# Reading a Two-Helix Binder Against a DUF1853 Protein

The target is a DUF1853 domain-containing protein from the bacterium Christiangramia; DUF stands for "domain of unknown function".

Target sequence: MQLEDQFYGFCETPSILTDRVLNEYISFNFPQPKEQFNLSQAQDEVLHPRNSVLGKRMESFFQMAVNQSEEYDLLSSNIQILSDKRTIGELDFLVYDKIRKKPLHVELVYKLYIYIPEFSDEIDRWVGPNRKDSYSEKLAKLQEHQFPLLFKPETNEYLYKLRLKPEDIEQHLCFKAKLFIPEGIRPKDEGIINMDCISGFWYSHEQFLNKNWEDNLFYSPRKQDWSCDPKHNADWMDYDSINAQIKLLFEKEKAPLIWMKSGNEIRSFFVVWW

The binder is a 65-residue minibinder, and its first version is the first parent sequence.

Starting binder sequence: MTPIEQLQEVAEAIKGAREALSSIAYSGKVSGETAEEIEDVISKLRFVLLDVYKLILKLKAEEAQ

This is the structural model for those sequences.
């Protein structure tokens, strides 16, 4: 998978947000990427060692999309807010909307969630494949910490240097997601998530072992490639090979994303260790 | 109270504990490192909560035969 496959996959990932969830926040109007990808400029920024973490890599892709856009100028990124030399939080981006002539505070989230129907509330059913985070917990953190950080006194000093007032800044959320459901169960369409984000299935290890896969080919992309369209993948392996990789990842408590090829069709799913 | 009703109360207590921990983590009164440790506890309680919900579903299935 190439860097431009990761970038365009990021750009094409839909927003999970719906009007029902966006009470006080505005969904960021993500700019359409240009067709000409500048590899040399992108390599210096994206391949930085800090970008081994998926979220940090996506932040670099966000900057690339904003910087090449006609609609926006990037004012600042990854803004550490300090109190007495201790970090109290980080603002993701300050962006200028050139069309509306408005400064924006944009928070970026890029997540893959699986649906666990045993939770009672629909919003709580979206959980990370390794059970480290959830959609509802991320929304709570955004509401209670990330967005209020703009208005903290410690932030005013930084904004003053940019000649910005917090009351003039619109707060936008860019929450891109890929969602995975169990077979035979669909989420209720209650406007909690954007259904266009549903990208495939997930299985327990037992469920994966009990299915008949013998005629299919498989690949487990590295996290750097999780945004990519699987059509760009050229490396495929048989069931015994992918099953061996899954078992090794499970020893480390890591749930893989799997791409499966069946004839000309490609499907995506997670297999979980729990 | 039935066992199902008792487990539902346990689930609500766990949800309350997770909310209280979230309030501490985002209060502005703890370091970023401590907030992350609290977030890990919140995450562990999500697993416990899931197990309680599975028990509730199991008991409901047993009553329905």
């Amino acid at each position: 998978m190439q860097l431009e496959d990761q970038f365009y996959g990021f750009c094409e990932t839909p927003s999970i947000l719906t009007d029902r969830v966006l009470n006080e926040y505005i969904s960021f109007n993500f700019p359409q990427p240009k067709e000409q990808f500048n590899l040399s400029q992108a390599q210096d920024e994206v391949l930085h060692p800090r970008n081994s973490v998926l979220g940090k890599r996506m932040e670099s892709f966000f900057q690339m999309a904003v910087n090449q856009s006609e609609e926006y100028d990037l004012l600042s990124s990854n803004i550490q807010i300090l109190s007495d030399k201790r970090t109290i939080g980080e603002l993701d981006f300050l962006v200028y909307d050139k069309i509306r002539k408005k400064p924006l505070h944009v928070e970026l989230v890029y997540k893959l969630y699986i649906y666990i129907p045993e939770f009672s509330d629909e919003i709580d059913r979206w959980v990370g494949p390794n059970r480290k985070d959830s959609y509802s917990e991320k929304l709570a953190k955004l509401q209670e910490h990330q967005f209020p950080l703009l208005f903290k006194p410690e932030t005013n000093e930084y904004l003053y240097k940019l000649r910005l007032k917090p009351e003039d800044i619109e707060q936008h959320l860019c929450f891109k997601a890929k969602l995975f459901i169990p077979e035979g169960i669909r989420p209720k369409d209650e406007g909690i998530i954007n259904m266009d984000c549903i990208s495939g299935f997930w299985y327990s290890h037992e469920q994966f072992l009990n299915k008949n896969w013998e005629d299919n080919l498989f690949y487990s992309p590295r996290k750097q490639d999780w945004s990519c369209d699987p059509k760009h993948n050229a490396d495929w392996m048989d069931y015994d090979s992918i099953n061996a990789q899954i078992k090794l990842l499970f020893e480390k408590e890591k749930a893989p994303l799997i791409w499966m090829k069946s004839g000309n069709e490609i499907r995506s799913f997670f297999v979980v260790w729990w | 109270m039935t066992p199902i009703e008792q487990l539902q109360e346990v689930a609500e207590a766990i949800k309350g504990a997770r909310e209280a921990l979230s309030s501490i983590a985002y209060s502005g009164k703890v370091s970023g490192e401590t907030a992350e440790e609290i977030e890990d506890v919140i995450s562990k309680l999500r697993f416990v909560l899931l197990d309680v919900y599975k028990l509730i579903l199991k008991l409901k299935a047993e009553e329905a035969q």

The site on the target combines helix residues (D124, E137, A140, K141, E144, H145) with loop residues (I116, E118 to D121, V127, R131 to S134, K152). It is rich in charge, with a greasy patch at I116 and F119. Binder helix 1 brings K15, R18, S22 and Y26 to it; helix 2 brings a longer row from E39 to L57.

No binder described here has been made or tested: the structures and the binding effects are all computed. In each round, replacements are made in the parent sequence, which changes only when a variant is predicted to bind better.

## Round 1: S43G with Y53E

What happens when S43 becomes glycine and Y53 becomes glutamate? Both sit on binder helix 2. S43 hydrogen-bonds to the backbone of target R131, while Y53 packs against target E118, F119 and S120 and hydrogen-bonds to S120.

Predicted affinity falls sharply, and the parent sequence stays. The variant has no reliable modelled pose, so its new contacts can't be read. A likely reason is that glycine has no side chain to make the S43 bond, but the replacements came together and neither can be blamed alone.

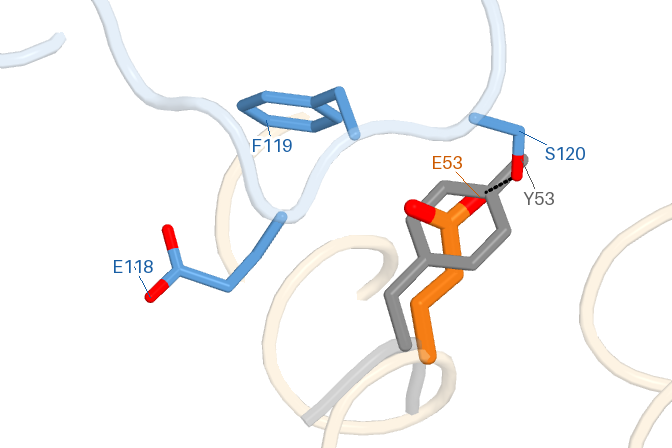
Close-up of Y53E near target E118, F119 and S120, with the old side chain in gray, the new one in orange and the target's residues in blue. In every panel, a dashed line is a polar contact in that particular model; some don't hold up in repeat predictions, and the text doesn't count them.

## Round 2: L50Q

How does glutamine do in place of L50? This helix 2 leucine lies against target I116 and F119, in the greasy patch.

The predicted effect is negative, and the parent sequence is kept. Again the model gives no trustworthy placement. Glutamine's polar end probably suits these hydrophobic neighbors less well than leucine does.

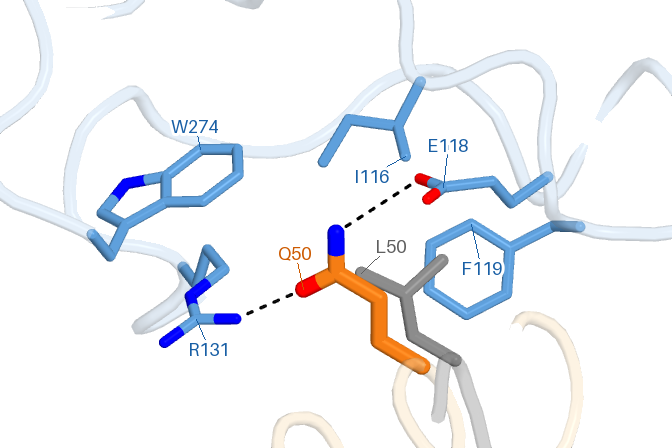
Close-up of L50Q with target I116, E118, F119, R131 and W274.

## Round 3: S43Y

What does tyrosine do at position 43? The parent serine is small and hydrogen-bonds to the backbone of target R131.

A large predicted loss follows, so serine remains. No dependable pose shows where the tyrosine goes. It too has a hydroxyl, so size is the likelier problem: the ring may not fit where serine does.

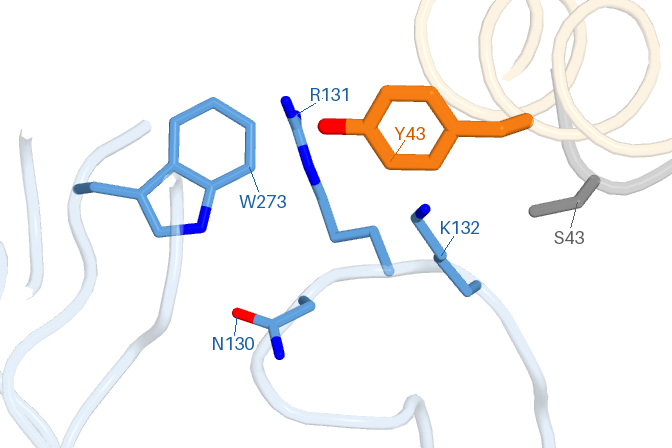
Close-up of S43Y with target N130, R131, K132 and W273.

## Round 4: R46N with F47Y

What if R46 becomes asparagine while F47 becomes tyrosine? On helix 2, R46 packs on target F119, D133 and S134, hydrogen-bonds to the backbone of R131 and forms a salt bridge with E137. Its neighbor F47 packs on R131.

The pair is predicted to be strongly deleterious, and the parent sequence stands. The new contacts can't be modelled with confidence. Asparagine is shorter and uncharged, so it can't keep the salt bridge to E137; this probably matters, though the share due to F47Y is unknown.

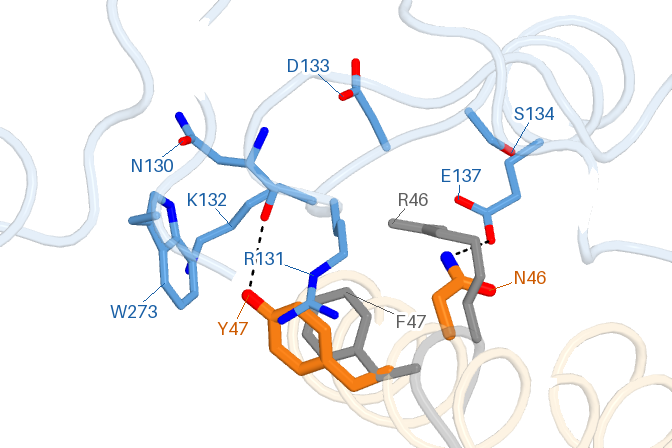
Close-up of R46N and F47Y with target N130, R131, K132, D133, S134, E137 and W273.

## Round 5: L50I

Does isoleucine serve in place of L50? It is as greasy as the leucine that rests on target I116 and F119, but it branches closer to the backbone.

Predicted affinity drops by a large margin, and leucine is retained. The variant's pose is too uncertain to interpret. Since hydrophobicity barely changes, side-chain shape is the likelier cause.

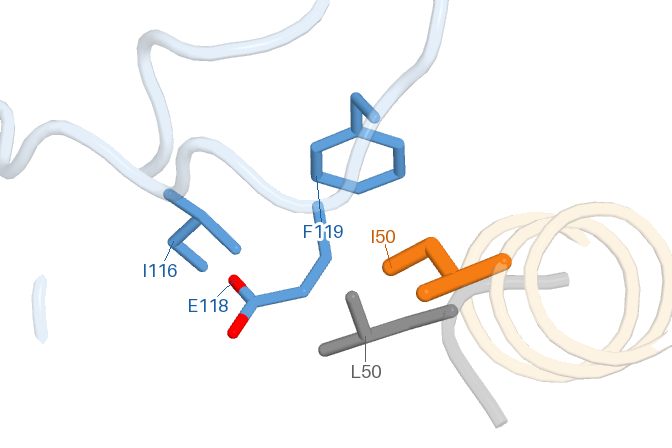
Close-up of L50I with target I116, E118 and F119.

## Round 6: L50F

And phenylalanine at the same position? It is also hydrophobic, but it sets a bulkier aromatic ring where leucine meets target I116 and F119.

Here too the predicted loss is large, and the parent sequence is unchanged. No firm pose emerges. The ring is probably too big for the space leucine fills.

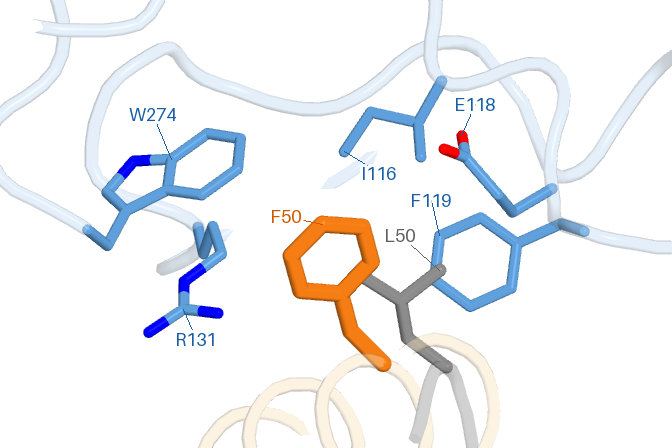
Close-up of L50F with target I116, E118, F119, R131 and W274.

## Round 7: R46S with F47E

What do serine at 46 and glutamate at 47 do together? R46 still holds its salt bridge to target E137, its hydrogen bond to the backbone of R131 and its packing on F119, D133 and S134. F47 still packs on R131.

Predicted affinity is much lower, and the parent sequence carries on. The contacts of the new side chains are unresolved. Serine is small and neutral, so losing the arginine's charge is a plausible cause, but F47E can't be judged separately.

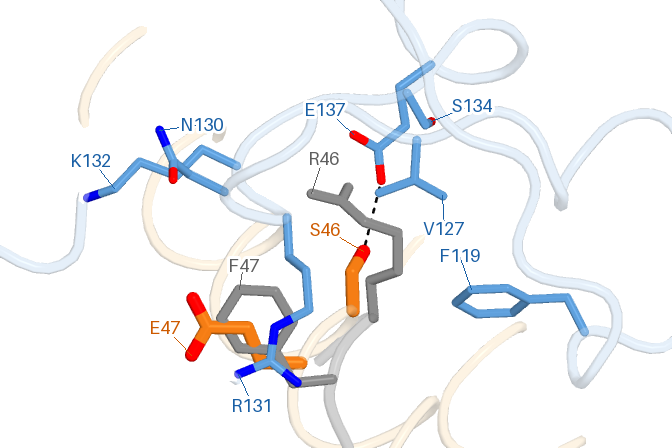
Close-up of R46S and F47E with target F119, V127, N130, R131, K132, S134 and E137.

## Round 8: S23K

What does a lysine do in place of S23? This helix 1 serine has no steady contact with the target.

Predicted affinity rises, and S23K joins the parent sequence. Yet the new lysine has no steady target contact either, so the contacts don't explain the gain.

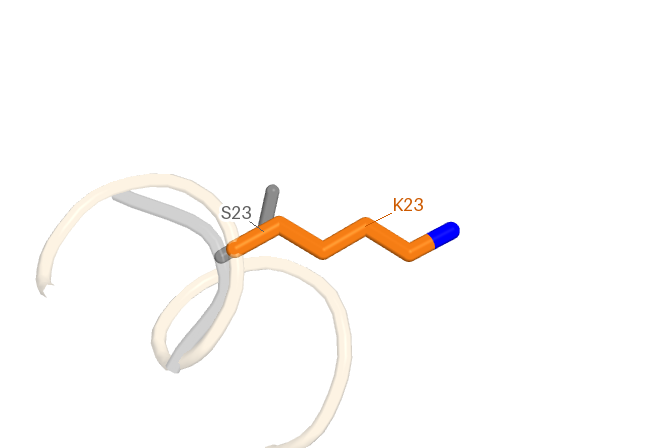
Close-up of S23K, with no target residue close enough to be drawn.

## Round 9: R18K

How does lysine compare with arginine at position 18? On helix 1, R18 forms a salt bridge with target E137.

The replacement is predicted to be beneficial, and it is carried forward alongside S23K. K18 keeps the salt bridge, as expected of another positively charged side chain. Elsewhere, E39 stops packing on target K141 and Y53 loses its hydrogen bond to S120, so the contacts don't show why lysine does better.

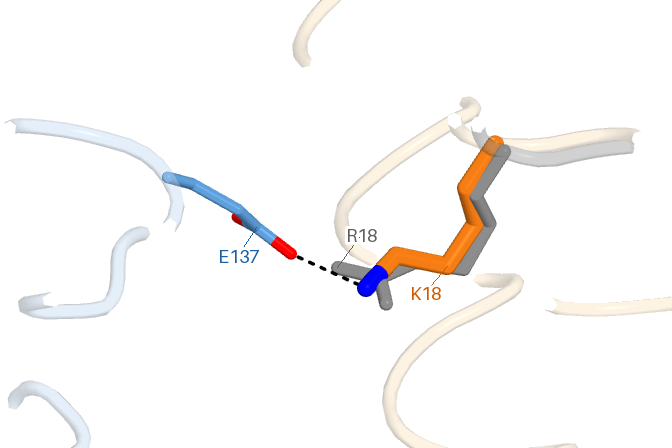
Close-up of R18K with target E137.

## Round 10: S22Y with Y26A

What follows if S22 becomes tyrosine and Y26 becomes alanine, moving the aromatic ring along helix 1? S22 hydrogen-bonds to target E144; Y26 packs on K141, E144 and H145.

The predicted effect is strongly negative, and the parent sequence holds. Y22 packs on target K141 and hydrogen-bonds to its backbone, but A26 only grazes H145. Y53 gains packing on E118, while I42 and R46 lose theirs on E137. Alanine is probably too small to replace Y26's packing, though the replacements can't be separated.

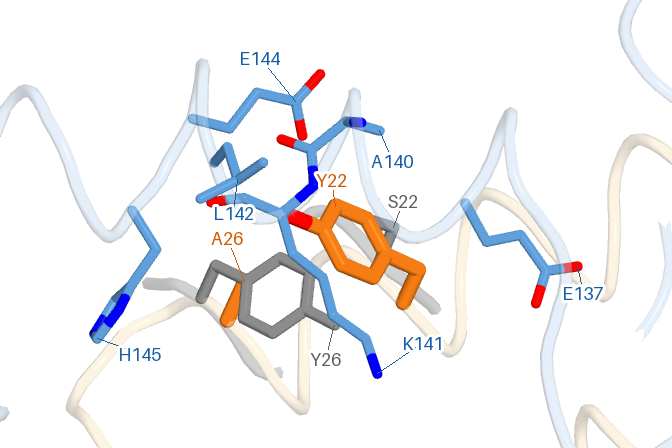
Close-up of S22Y and Y26A with target E137, A140, K141, L142, E144 and H145.

## Round 11: F47D

What does aspartate do at position 47, with R46 left in place? The parent phenylalanine packs on target R131.

The answer is a predicted gain, and F47D enters the parent sequence. D47 forms a salt bridge with R131. Opposite charges likely suit this spot better than a greasy ring against a charged residue.

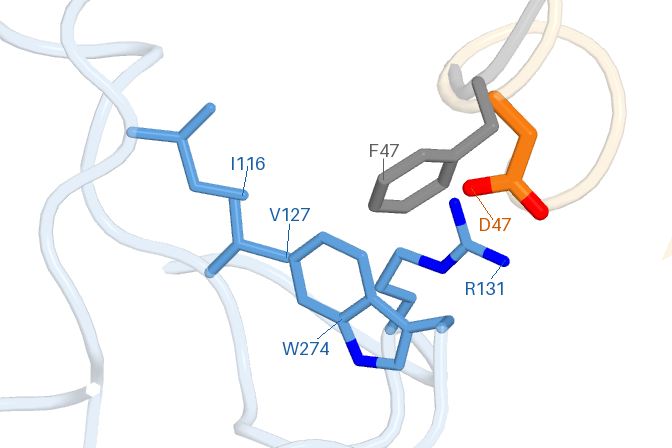
Close-up of F47D with target I116, V127, R131 and W274.

## Round 12: Y26L

Can leucine stand in for Y26? The tyrosine packs on target K141, E144 and H145.

Predicted affinity is lower, and tyrosine stays. L26 still packs on K141 and H145 but not on E144. Around it, S22 loses its hydrogen bond to E144, I42 its packing on E137, and S43 trades the backbone of R131 for that of K132. R46 gains packing on V127, and D47 on R131. Leucine lacks tyrosine's ring and hydroxyl, which may explain the poorer fit.

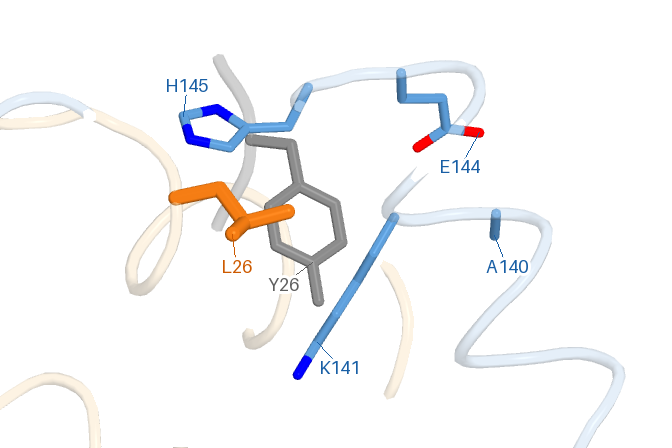
Close-up of Y26L with target A140, K141, E144 and H145.

## Round 13: D40E with Y53D

What do glutamate at 40 and aspartate at 53 do together? Both positions are on helix 2. D40 has no steady target contact, while Y53 packs on target E118, F119 and S120.

Predicted affinity improves, and both replacements are carried forward. E40 still makes no steady contact. D53 packs on F119 and S120 and hydrogen-bonds to S120, including its backbone. K15 gains a salt bridge with D124 and K18 packs on E137, though E12 now sits near D121, a like charge. The small, polar aspartate probably suits S120, but the gain can't be assigned to either replacement alone.

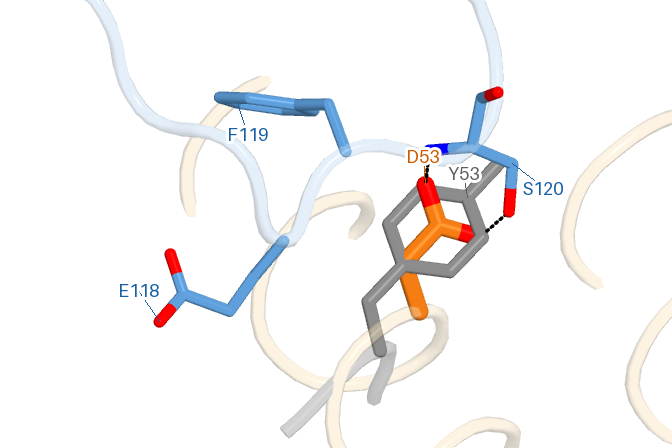
Close-up of Y53D with target E118, F119 and S120.

## Round 14: R46N with L57Y

What if asparagine returns at 46, now with tyrosine at 57? R46 packs on target F119, D133, S134 and E137, with its salt bridge to E137 and hydrogen bond to the backbone of R131. L57, further along helix 2, packs on E118.

The combination is predicted to be highly deleterious, and the parent sequence remains. There is no pose solid enough to read. The loss of arginine's charge again fits the result, while the part played by L57Y stays open.

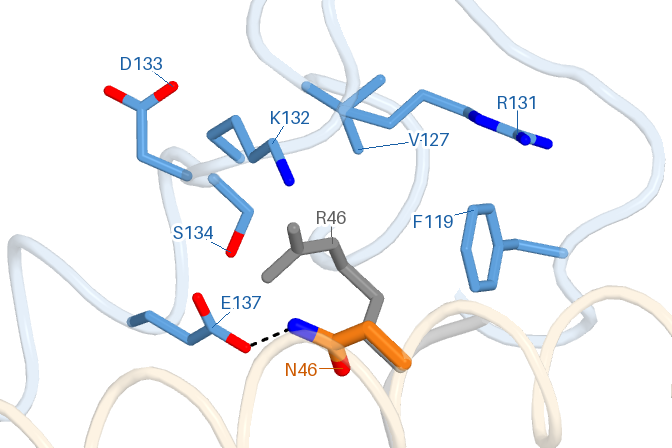
Close-up of R46N with target F119, V127, R131, K132, D133, S134 and E137.

## Round 15: L50I again

Does isoleucine at 50 fare differently in the updated parent sequence? L50 now packs on target I116, E118 and F119.

Predicted affinity again falls steeply, so leucine stays. This time the pose is readable: I50 packs on the same residues, but D47 loses its salt bridge with R131. The different branching may disturb the surrounding fit.

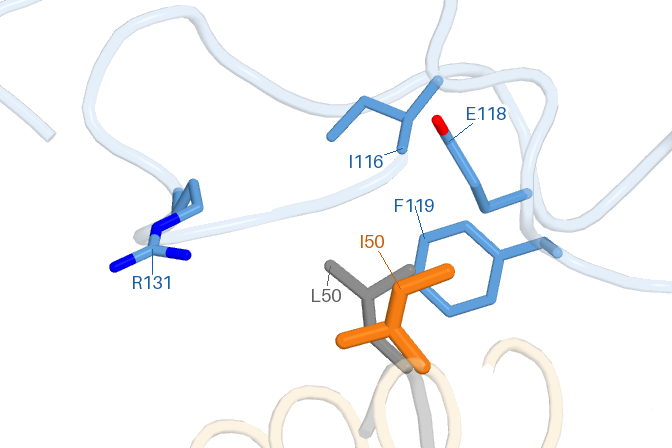
Close-up of L50I with target I116, E118, F119 and R131.

## Round 16: R46K

Is lysine enough at position 46? It keeps the positive charge of R46, which bridges to target E137, bonds to the backbone of R131 and packs on F119, D133, S134 and E137.

A large predicted loss results, and R46 is kept. The lysine's own contacts can't be placed reliably. Charge alone is apparently insufficient; arginine's larger, flatter charged group probably serves these several neighbors better.

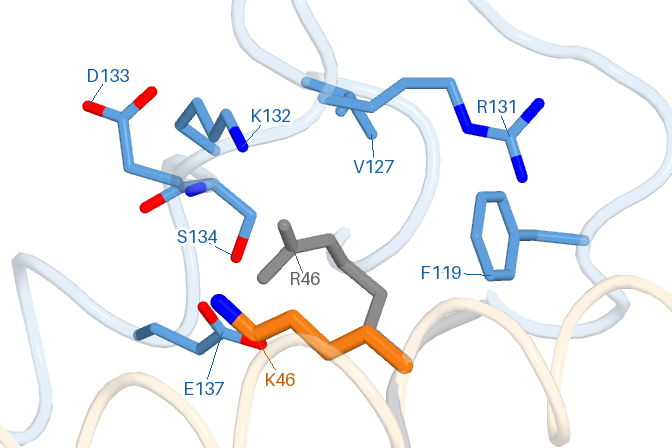
Close-up of R46K, laid onto the earlier design's pose, with target F119, V127, R131, K132, D133, S134 and E137.

## The best design

The best design is the parent sequence left by round 13, carrying R18K, S23K, D40E, F47D and Y53D. Its predicted affinity is far higher than the starting binder's.

Final binder sequence: MTPIEQLQEVAEAIKGAKEALSKIAYSGKVSGETAEEIEEVISKLRDVLLDVDKLILKLKAEEAQ

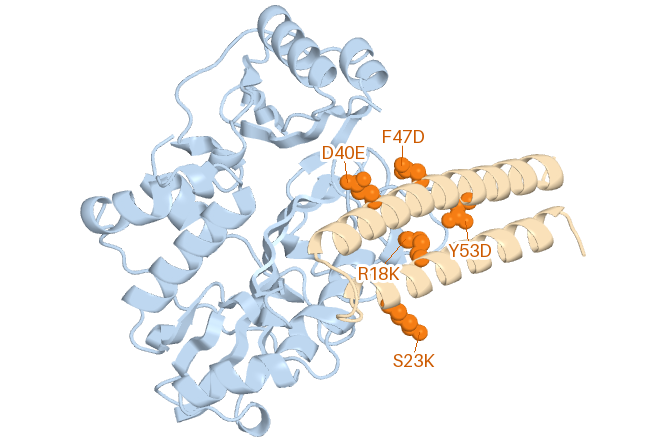
The whole final complex, with the target in pale blue, the binder in pale orange and the side chains that differ from the start as orange spheres.

## What this target wants from a binder

The predictions favor matching the target's charges. Lysine at 18 suits E137, and aspartate at 47 suits R131. K15 and E39 also form salt bridges, with D121 and D124 and with K141, though neither was varied.

At 46, they favor arginine itself: lysine fails alone, and asparagine and serine fail in combinations. At 50, they favor leucine over glutamine, isoleucine and phenylalanine, so being greasy isn't enough; shape matters too.

Position 43 favors a small side chain that can hydrogen-bond. Tyrosine fails there alone; glycine fails only alongside Y53E. Position 26 favors tyrosine over leucine, and probably over alanine, which was tried only with S22Y. Aspartate at 53 looks promising beside S120, but its benefit is tied to D40E.

What to avoid, then, is trimming R46, reshaping L50 or crowding S43. E12 near D121 is a remaining like-charge clash that no round tests. And S23K is a reminder that a predicted gain can come without any visible contact to explain it.